Shaping a minibinder against Naegleria translation initiation factor 5A

A methionine on a strand, with a proline, a leucine and several acidic residues nearby, marks the binding site on eukaryotic translation initiation factor 5A from Naegleria. A 68-residue minibinder lays two helices across it. All structures and binding effects here are computed rather than measured, and may be mistaken.

Target sequence: MSQTHPVQVGTLKKGSYVVVQGRACKIDDYSTSKPGKHGSAKMHIVGVDIFTGKKYEAIAPTSANMDCPFVVKKEYPLMDVSDDGYLTLLTETGDERCDIQVQNSELLNRIKSSFGEDQDVKIITISAMGQEQVMDMKIE

Starting binder: GFEDLSPGEQERERQRRIADLKKLLRVAAALIRRIENAPDRNSPPNRGLLAILRHFYALQEAKLKALQ

Here is the predicted structure of the unmutated complex.
Amino acid sequence: MSQTHPVQVGTLKKGSYVVVQGRACKIDDYSTSKPGKHGSAKMHIVGVDIFTGKKYEAIAPTSANMDCPFVVKKEYPLMDVSDDGYLTLLTETGDERCDIQVQNSELLNRIKSSFGEDQDVKIITISAMGQEQVMDMKIE
Amino acid sequence: GFEDLSPGEQERERQRRIADLKKLLRVAAALIRRIENAPDRNSPPNRGLLAILRHFYALQEAKLKALQ
């Protein structure tokens, strides 16, 4: 499965995903400049790396293509959380996975607190371009 | 919160939670049975996983009963 697909720049908008400087980004802001009546329009994009939160910028003609990542968001029932932050999750195919560790300490503390109170915790992951992270939790 | 929902919204949310729990219990039960039937079901990793799964199942079952 390819990690990206090409999209015409002029169709991108706030909230679109795009690769900026090799990073899977979500467009935070953009502007379009019109160089006279004969020039091609240019789009100035500010993207936020979906994993790190850092901003990256790109400028491209609206008629050009840019690579856009396939972004997959999944929810998993939480079955266990270890002291060092490894999760035991129930997958949609009916399997368990134990291979993912929470990187954000504040999120880990929220997960442990809610789980310790026997709440129905769902774990939210985001995957793109060969990376996966636990990004959020919710209680249902 | 749930308390702020109308009675009709509350009933729809309750039925949604019931449906989700029933699906979750079916999936968890199938996983438990698969491990129980494995030749290595008594290995330390699988014993630990079964304990986790059985506890999880019991909690979800109690929550389902409370909603019904």

Each round mutates the working design, meaning the best binder so far, and is judged against it. Mutations always refer to the binder.

Round 1: what does p.Leu24Tyr + p.Leu31Val do? Both sit on the first helix, where Leu24 rests against target Pro77 and Leu31 grazes target Leu90, Gly94, Asp95 and Glu96.

Result: The variant is far inferior by the score and is dropped. It has no reliable bound position, so contacts cannot show which mutation is responsible.

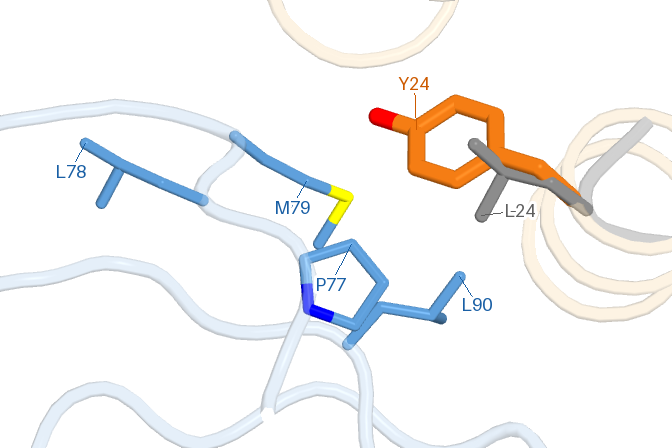
The p.Leu24Tyr variant is laid onto the earlier pose, with the old side chain gray, the new one orange, and target Pro77, Leu78, Met79 and Leu90 blue. In every panel, a dashed line is a polar contact in that particular model; only those that persist from model to model count as bonds in the text.

Round 2: how does p.Ile52Thr fare? Ile52, on the second helix, lies against target Met79 and Asp80.

Result: By the score it is inferior, and isoleucine stays. Threonine reaches the same residues, but binder Leu59 loses its packing with target Asp118, and binder Lys63 its hydrogen bond to that residue's backbone. A smaller side chain may seat this helix less well.

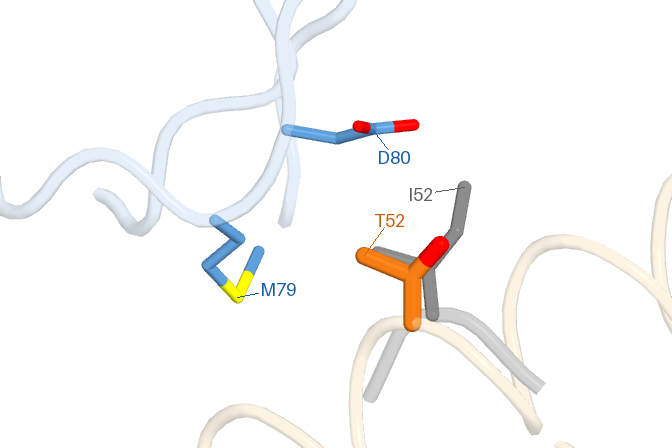
The p.Ile52Thr mutation appears beside target Met79 and Asp80.

Round 3: what follows from p.Val27Tyr? Val27, on the first helix, contacts target Leu90.

Result: This variant is superior by the score and becomes the working design. Tyr27 keeps the Leu90 contact and adds target Thr93 and Gly94. Its ring probably spans the gap from strand to loop better than the short valine can.

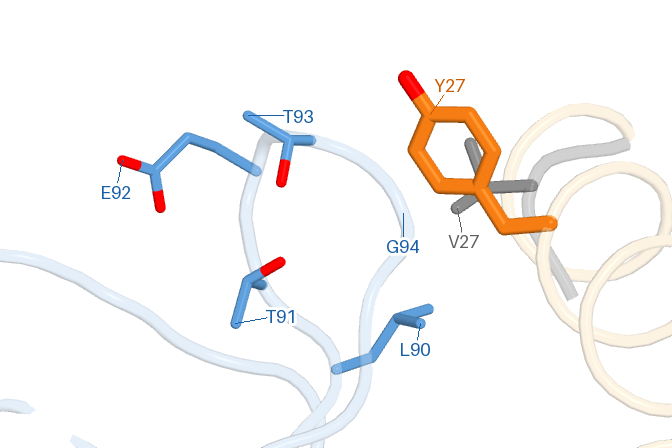
Target Leu90 through Gly94 are drawn around p.Val27Tyr.

Round 4: what about p.Pro45Arg + p.Lys65Arg? Neither original residue, both on the second helix, touches the target consistently.

Result: The pair proves superior by the score, and both are kept. Arg45 forms a salt bridge with target Glu96, while Arg65 finds no lasting partner. The new charge pair is the likelier explanation, though neither mutation is tested alone.

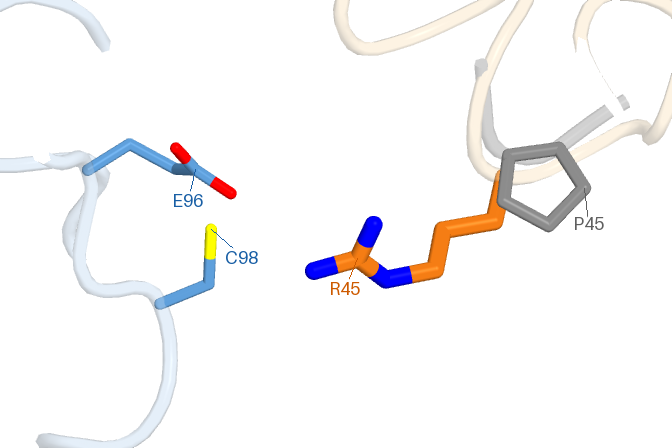
Here p.Pro45Arg is shown with target Glu96 and Cys98.

Round 5: what happens with p.Tyr27His + p.Lys63Tyr? Tyr27 covers target Leu90, Thr93 and Gly94. Lys63, late in the second helix, lies against target Asp120 and forms a salt bridge with it.

Result: Far inferior by the score, the pair is discarded. No dependable complex emerges. A smaller, more polar ring at 27, the loss of positive charge at 63, or both could be responsible.

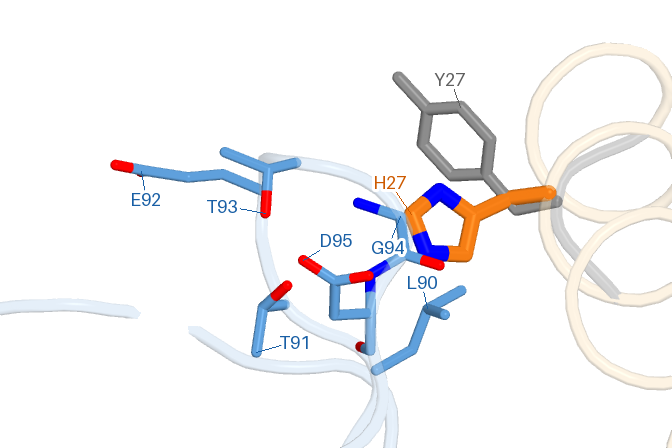
The p.Tyr27His variant is overlaid on the earlier pose beside target Leu90 through Asp95.

Round 6: how does p.Leu24Tyr + p.Ile52Arg compare? Leu24 meets target Pro77, and Ile52 meets target Met79 and Asp80.

Result: The combination is superior by the score and is carried forward. Tyr24 retains target Pro77, reaches Lys122 and hydrogen bonds to Glu75. Arg52 hydrogen bonds to the backbone of target Met79 and lies along Asp80 in a salt bridge. Elsewhere, binder Tyr27 trades target Gly94 for Glu92, binder Leu31 settles against target Leu90, and binder Leu49 against target Met79.

Both new side chains combine a packing surface with a polar tip, which plausibly suits this acidic rim, but the credit cannot be divided. Since Tyr24 is tolerated here, suspicion for round 1 shifts toward Val31, although the surrounding design differs.

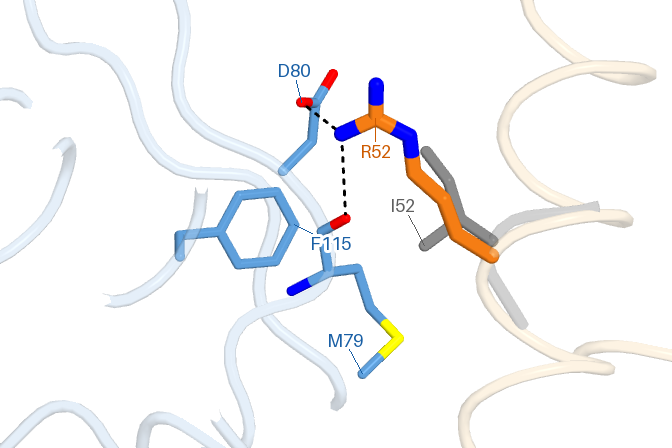
With the old binder laid onto the new pose, p.Ile52Arg is seen near target Met79, Asp80 and Phe115.

Round 7: what comes of p.Ala28Leu + p.Leu31Val? On the first helix, Ala28 only brushes target Leu90, while Leu31 sits against target Leu90, Asp95 and Glu96.

Result: By the score the variant is far inferior, and it is set aside. Its placement on the target is uncertain. Valine is shorter than leucine and less favorable in helices, which fits round 1 too, but crowding from Leu28 is also possible.

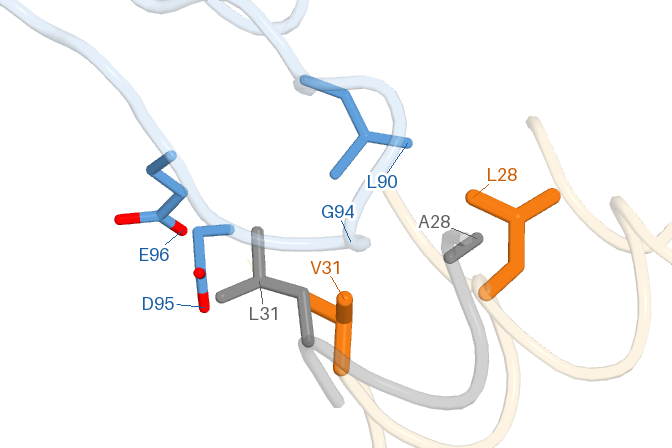
The pair p.Ala28Leu + p.Leu31Val is drawn with target Leu90, Gly94, Asp95 and Glu96.

Round 8: what is the effect of p.Tyr27Trp + p.Leu31Phe? Tyr27 now contacts target Leu90 and Glu92, and Leu31 contacts target Leu90, Asp95 and Glu96.

Result: The pair is inferior by the score and is not retained. Trp27 adds target Pro77 and Thr91, and Phe31 adds target Gly94. However, like charges draw together: binder Arg16 nears target Lys138, and binder Asp20 nears target Glu75. The larger rings may shift the helix so that repulsion outweighs the extra packing.

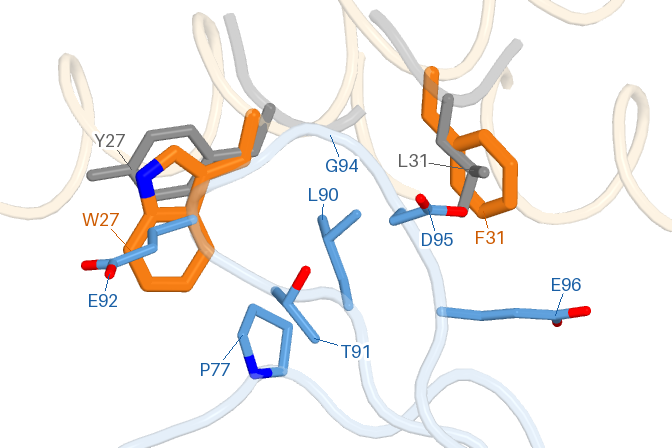
Target residues including Pro77, Leu90, Glu92 and Glu96 accompany p.Tyr27Trp + p.Leu31Phe.

Round 9: how does the design respond to p.Phe56Arg? Phe56, on the second helix, lies over target Pro77, Met79 and Leu90.

Result: It is far inferior by the score, so phenylalanine stays. The binder adopts a different pose, with Arg56 against target Phe115, hydrogen bonded to the Gln119 backbone and salt bridged to Asp120. A charged group probably cannot replace the ring on the nonpolar patch, however acidic the surroundings.

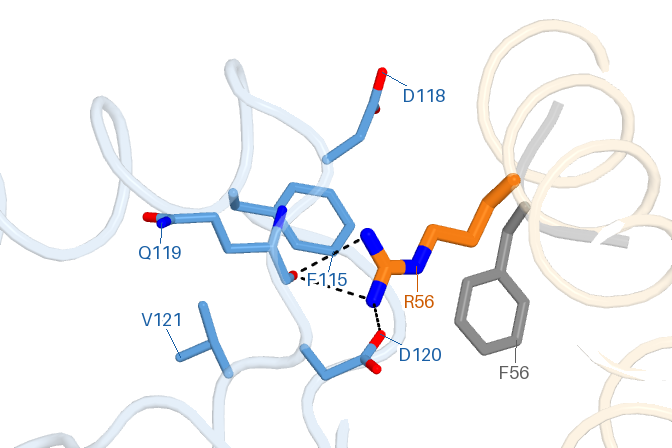
The old binder is laid onto the new pose to show p.Phe56Arg with target Phe115 and Asp118 through Val121.

Round 10: what does p.Ala30Thr do? Ala30, on the first helix, makes only glancing contact with target Gly94.

Result: The two designs are about level by the score, and alanine stays. Thr30 sits more closely against Gly94, while binder Arg52 gains contact with target Phe115 but loses its hydrogen bond to the Met79 backbone. These changes may offset each other.

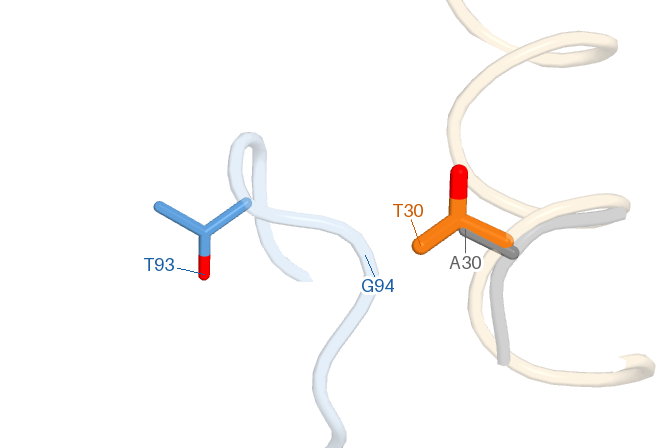
This view shows p.Ala30Thr next to target Thr93 and Gly94.

Round 11: how does p.Arg34Ile fare? Arg34, on the first helix, forms a salt bridge with target Asp95.

Result: Inferior by the score, the mutation is dropped. Ile34 merely skims target Gly94 and Asp95. Losing the charge pair is the likely cost, with little packing gained in return.

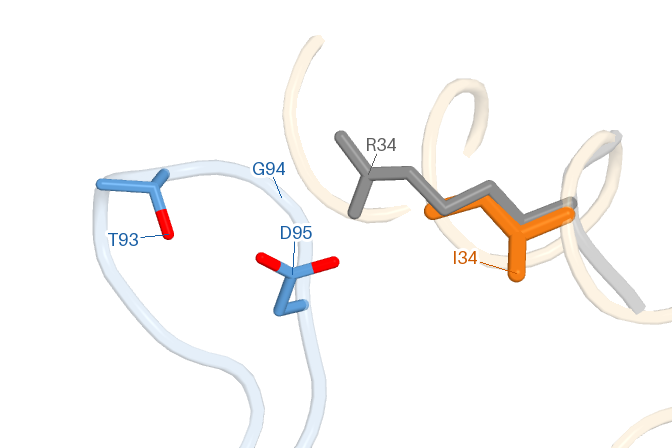
Target Thr93, Gly94 and Asp95 are shown with p.Arg34Ile.

Round 12: what follows from p.Leu31Thr? Leu31 rests on target Leu90, Asp95 and Glu96.

Result: Threonine is inferior by the score, and leucine remains. Thr31 touches target Leu90 and Gly94 and hydrogen bonds to the Gly94 backbone. Binder Arg34 gains a salt bridge with target Glu96, and binder Arg52 reaches target Phe115. These gains do not explain the decline. Like valine, threonine is short and branches near the backbone, so it may fill the space or support the helix less well.

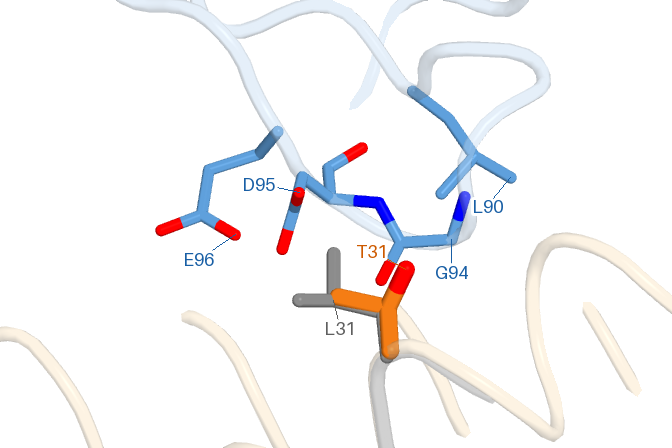
The p.Leu31Thr mutation is pictured with target Leu90, Gly94, Asp95 and Glu96.

Round 13: what about p.Arg52Leu + p.Phe56Leu? Arg52 engages target Asp80 and the Met79 backbone, while Phe56 covers target Pro77, Met79 and Leu90.

Result: The variant comes out far inferior by the score and is discarded. It cannot be placed with confidence. Leucine offers neither arginine's polar bonds nor phenylalanine's broad face, and either loss could matter.

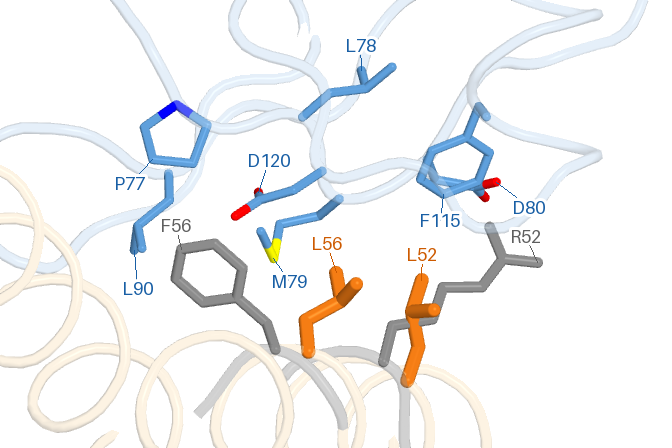
Laid onto the earlier pose, p.Arg52Leu + p.Phe56Leu appears with target residues including Pro77, Met79, Asp80 and Leu90.

Round 14: what happens with p.Ala28Val + p.Arg52Thr? Ala28 lightly touches target Leu90, and Arg52 bonds to target Met79 and Asp80.

Result: By the score this pair is far inferior, and neither mutation is kept. No trustworthy arrangement is found. Threonine cannot preserve the salt bridge, and valine may crowd position 28, but the effects are not separated.

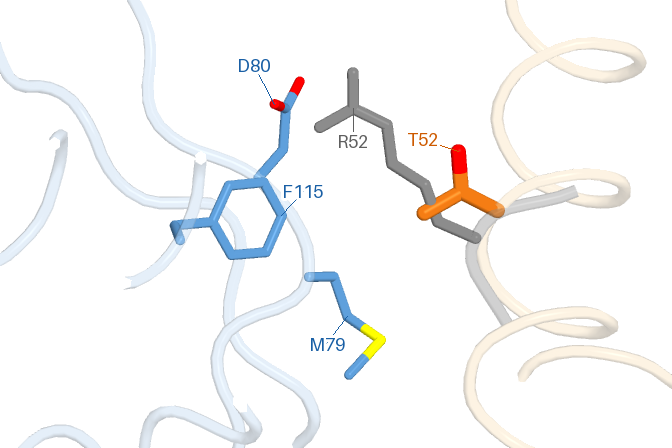
The p.Arg52Thr variant is superimposed on the earlier pose near target Met79, Asp80 and Phe115.

Round 15: how does p.Arg45Tyr + p.Arg52Trp compare? Arg45 pairs with target Glu96, and Arg52 with target Asp80 and the Met79 backbone.

Result: The working design stands, as the variant is far inferior by the score. Tyr45 scarcely reaches target Thr88 and Glu96, and Trp52 lies on target Leu78 and Met79. Binder His55 loses its hydrogen bond to target Asp118, and binder Phe56 its contact with Met79. Neutral rings seem a poor exchange for these salt bridges.

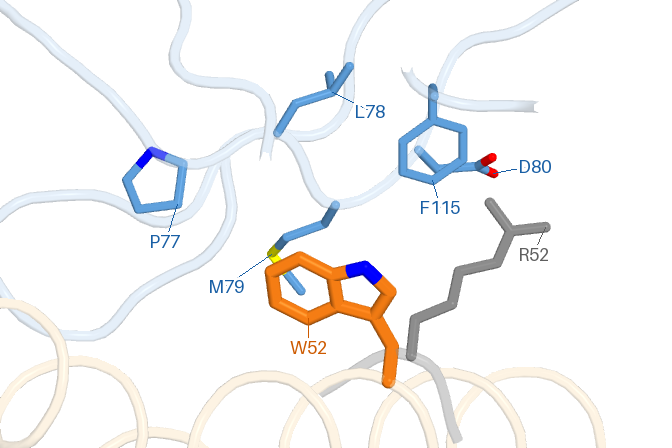
Here p.Arg52Trp is drawn with target Pro77 through Asp80 and Phe115.

Round 16: what comes of p.Tyr27Val + p.Arg52Val? Tyr27 lies against target Leu90 and Glu92, and Arg52 bonds to target Met79 and Asp80.

Result: The pair is far inferior by the score and is dropped. Val27 touches target Leu90 and Gly94, and Val52 touches Met79 and Asp80 without polar bonds. Binder Tyr24 gains target Leu90, but binder Leu31, Leu49 and Leu59 lose their packing with target Leu90, Met79 and Asp120, respectively. Shorter side chains probably loosen the fit of both helices.

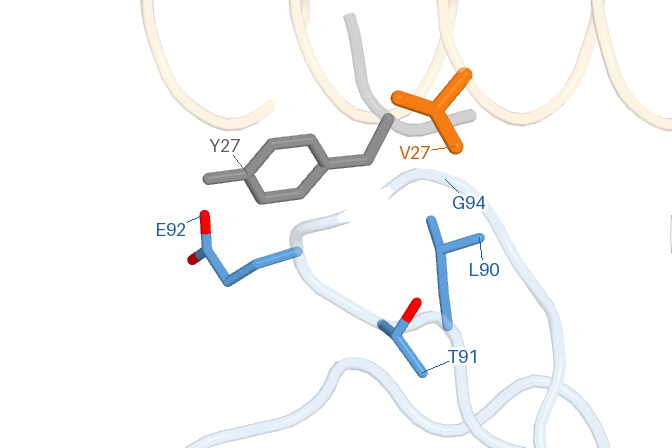
Target Leu90, Thr91, Glu92 and Gly94 are shown beside p.Tyr27Val.

The best design overall comes from round 6 and carries p.Leu24Tyr + p.Val27Tyr + p.Pro45Arg + p.Ile52Arg + p.Lys65Arg. It is far superior to the start by the score, and its interface is predicted with confidence.

Final binder: GFEDLSPGEQERERQRRIADLKKYLRYAAALIRRIENAPDRNSPRNRGLLARLRHFYALQEAKLRALQ

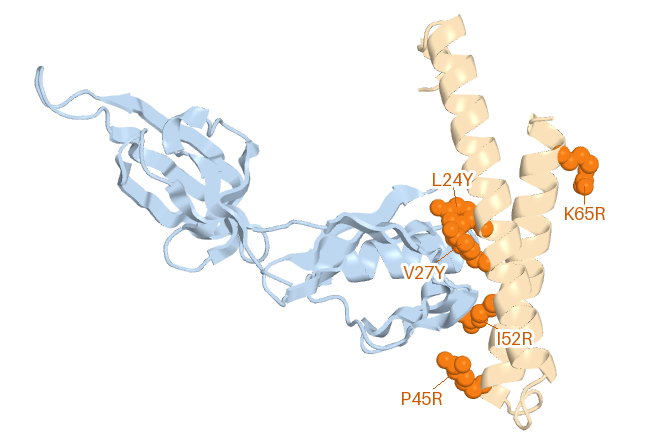
The whole final complex shows the target in pale blue, the binder in pale orange, and side chains that differ from the start as orange spheres.

What does this target want from a binder? The predictions favor nonpolar cover over target Pro77, Met79 and Leu90, supplied by binder Phe56 and leucines at 31, 49 and 53. Tyrosines at binder positions 24 and 27 extend that cover toward polar neighbors. Around it, they favor positive side chains facing the target's acids: Arg34 to Asp95, Arg45 to Glu96, Arg52 to Asp80 and Lys63 to Asp120. Single mutations support Tyr27, Leu31, Arg34 and Phe56, whereas Tyr24, Arg45, Arg52 and Lys63 rest on paired changes. Binder Leu49 and Leu53 go untested, as do His55 and Gln60, which hydrogen bond to target Asp118 and Asp120.

For predicted binding, avoid arginine at binder position 56, short branched residues at 31, and removal of the rim's positive charges. More tentatively, keep position 28 small and avoid enlarging 27 and 31 together, since broader contact does not by itself make a design superior by the score.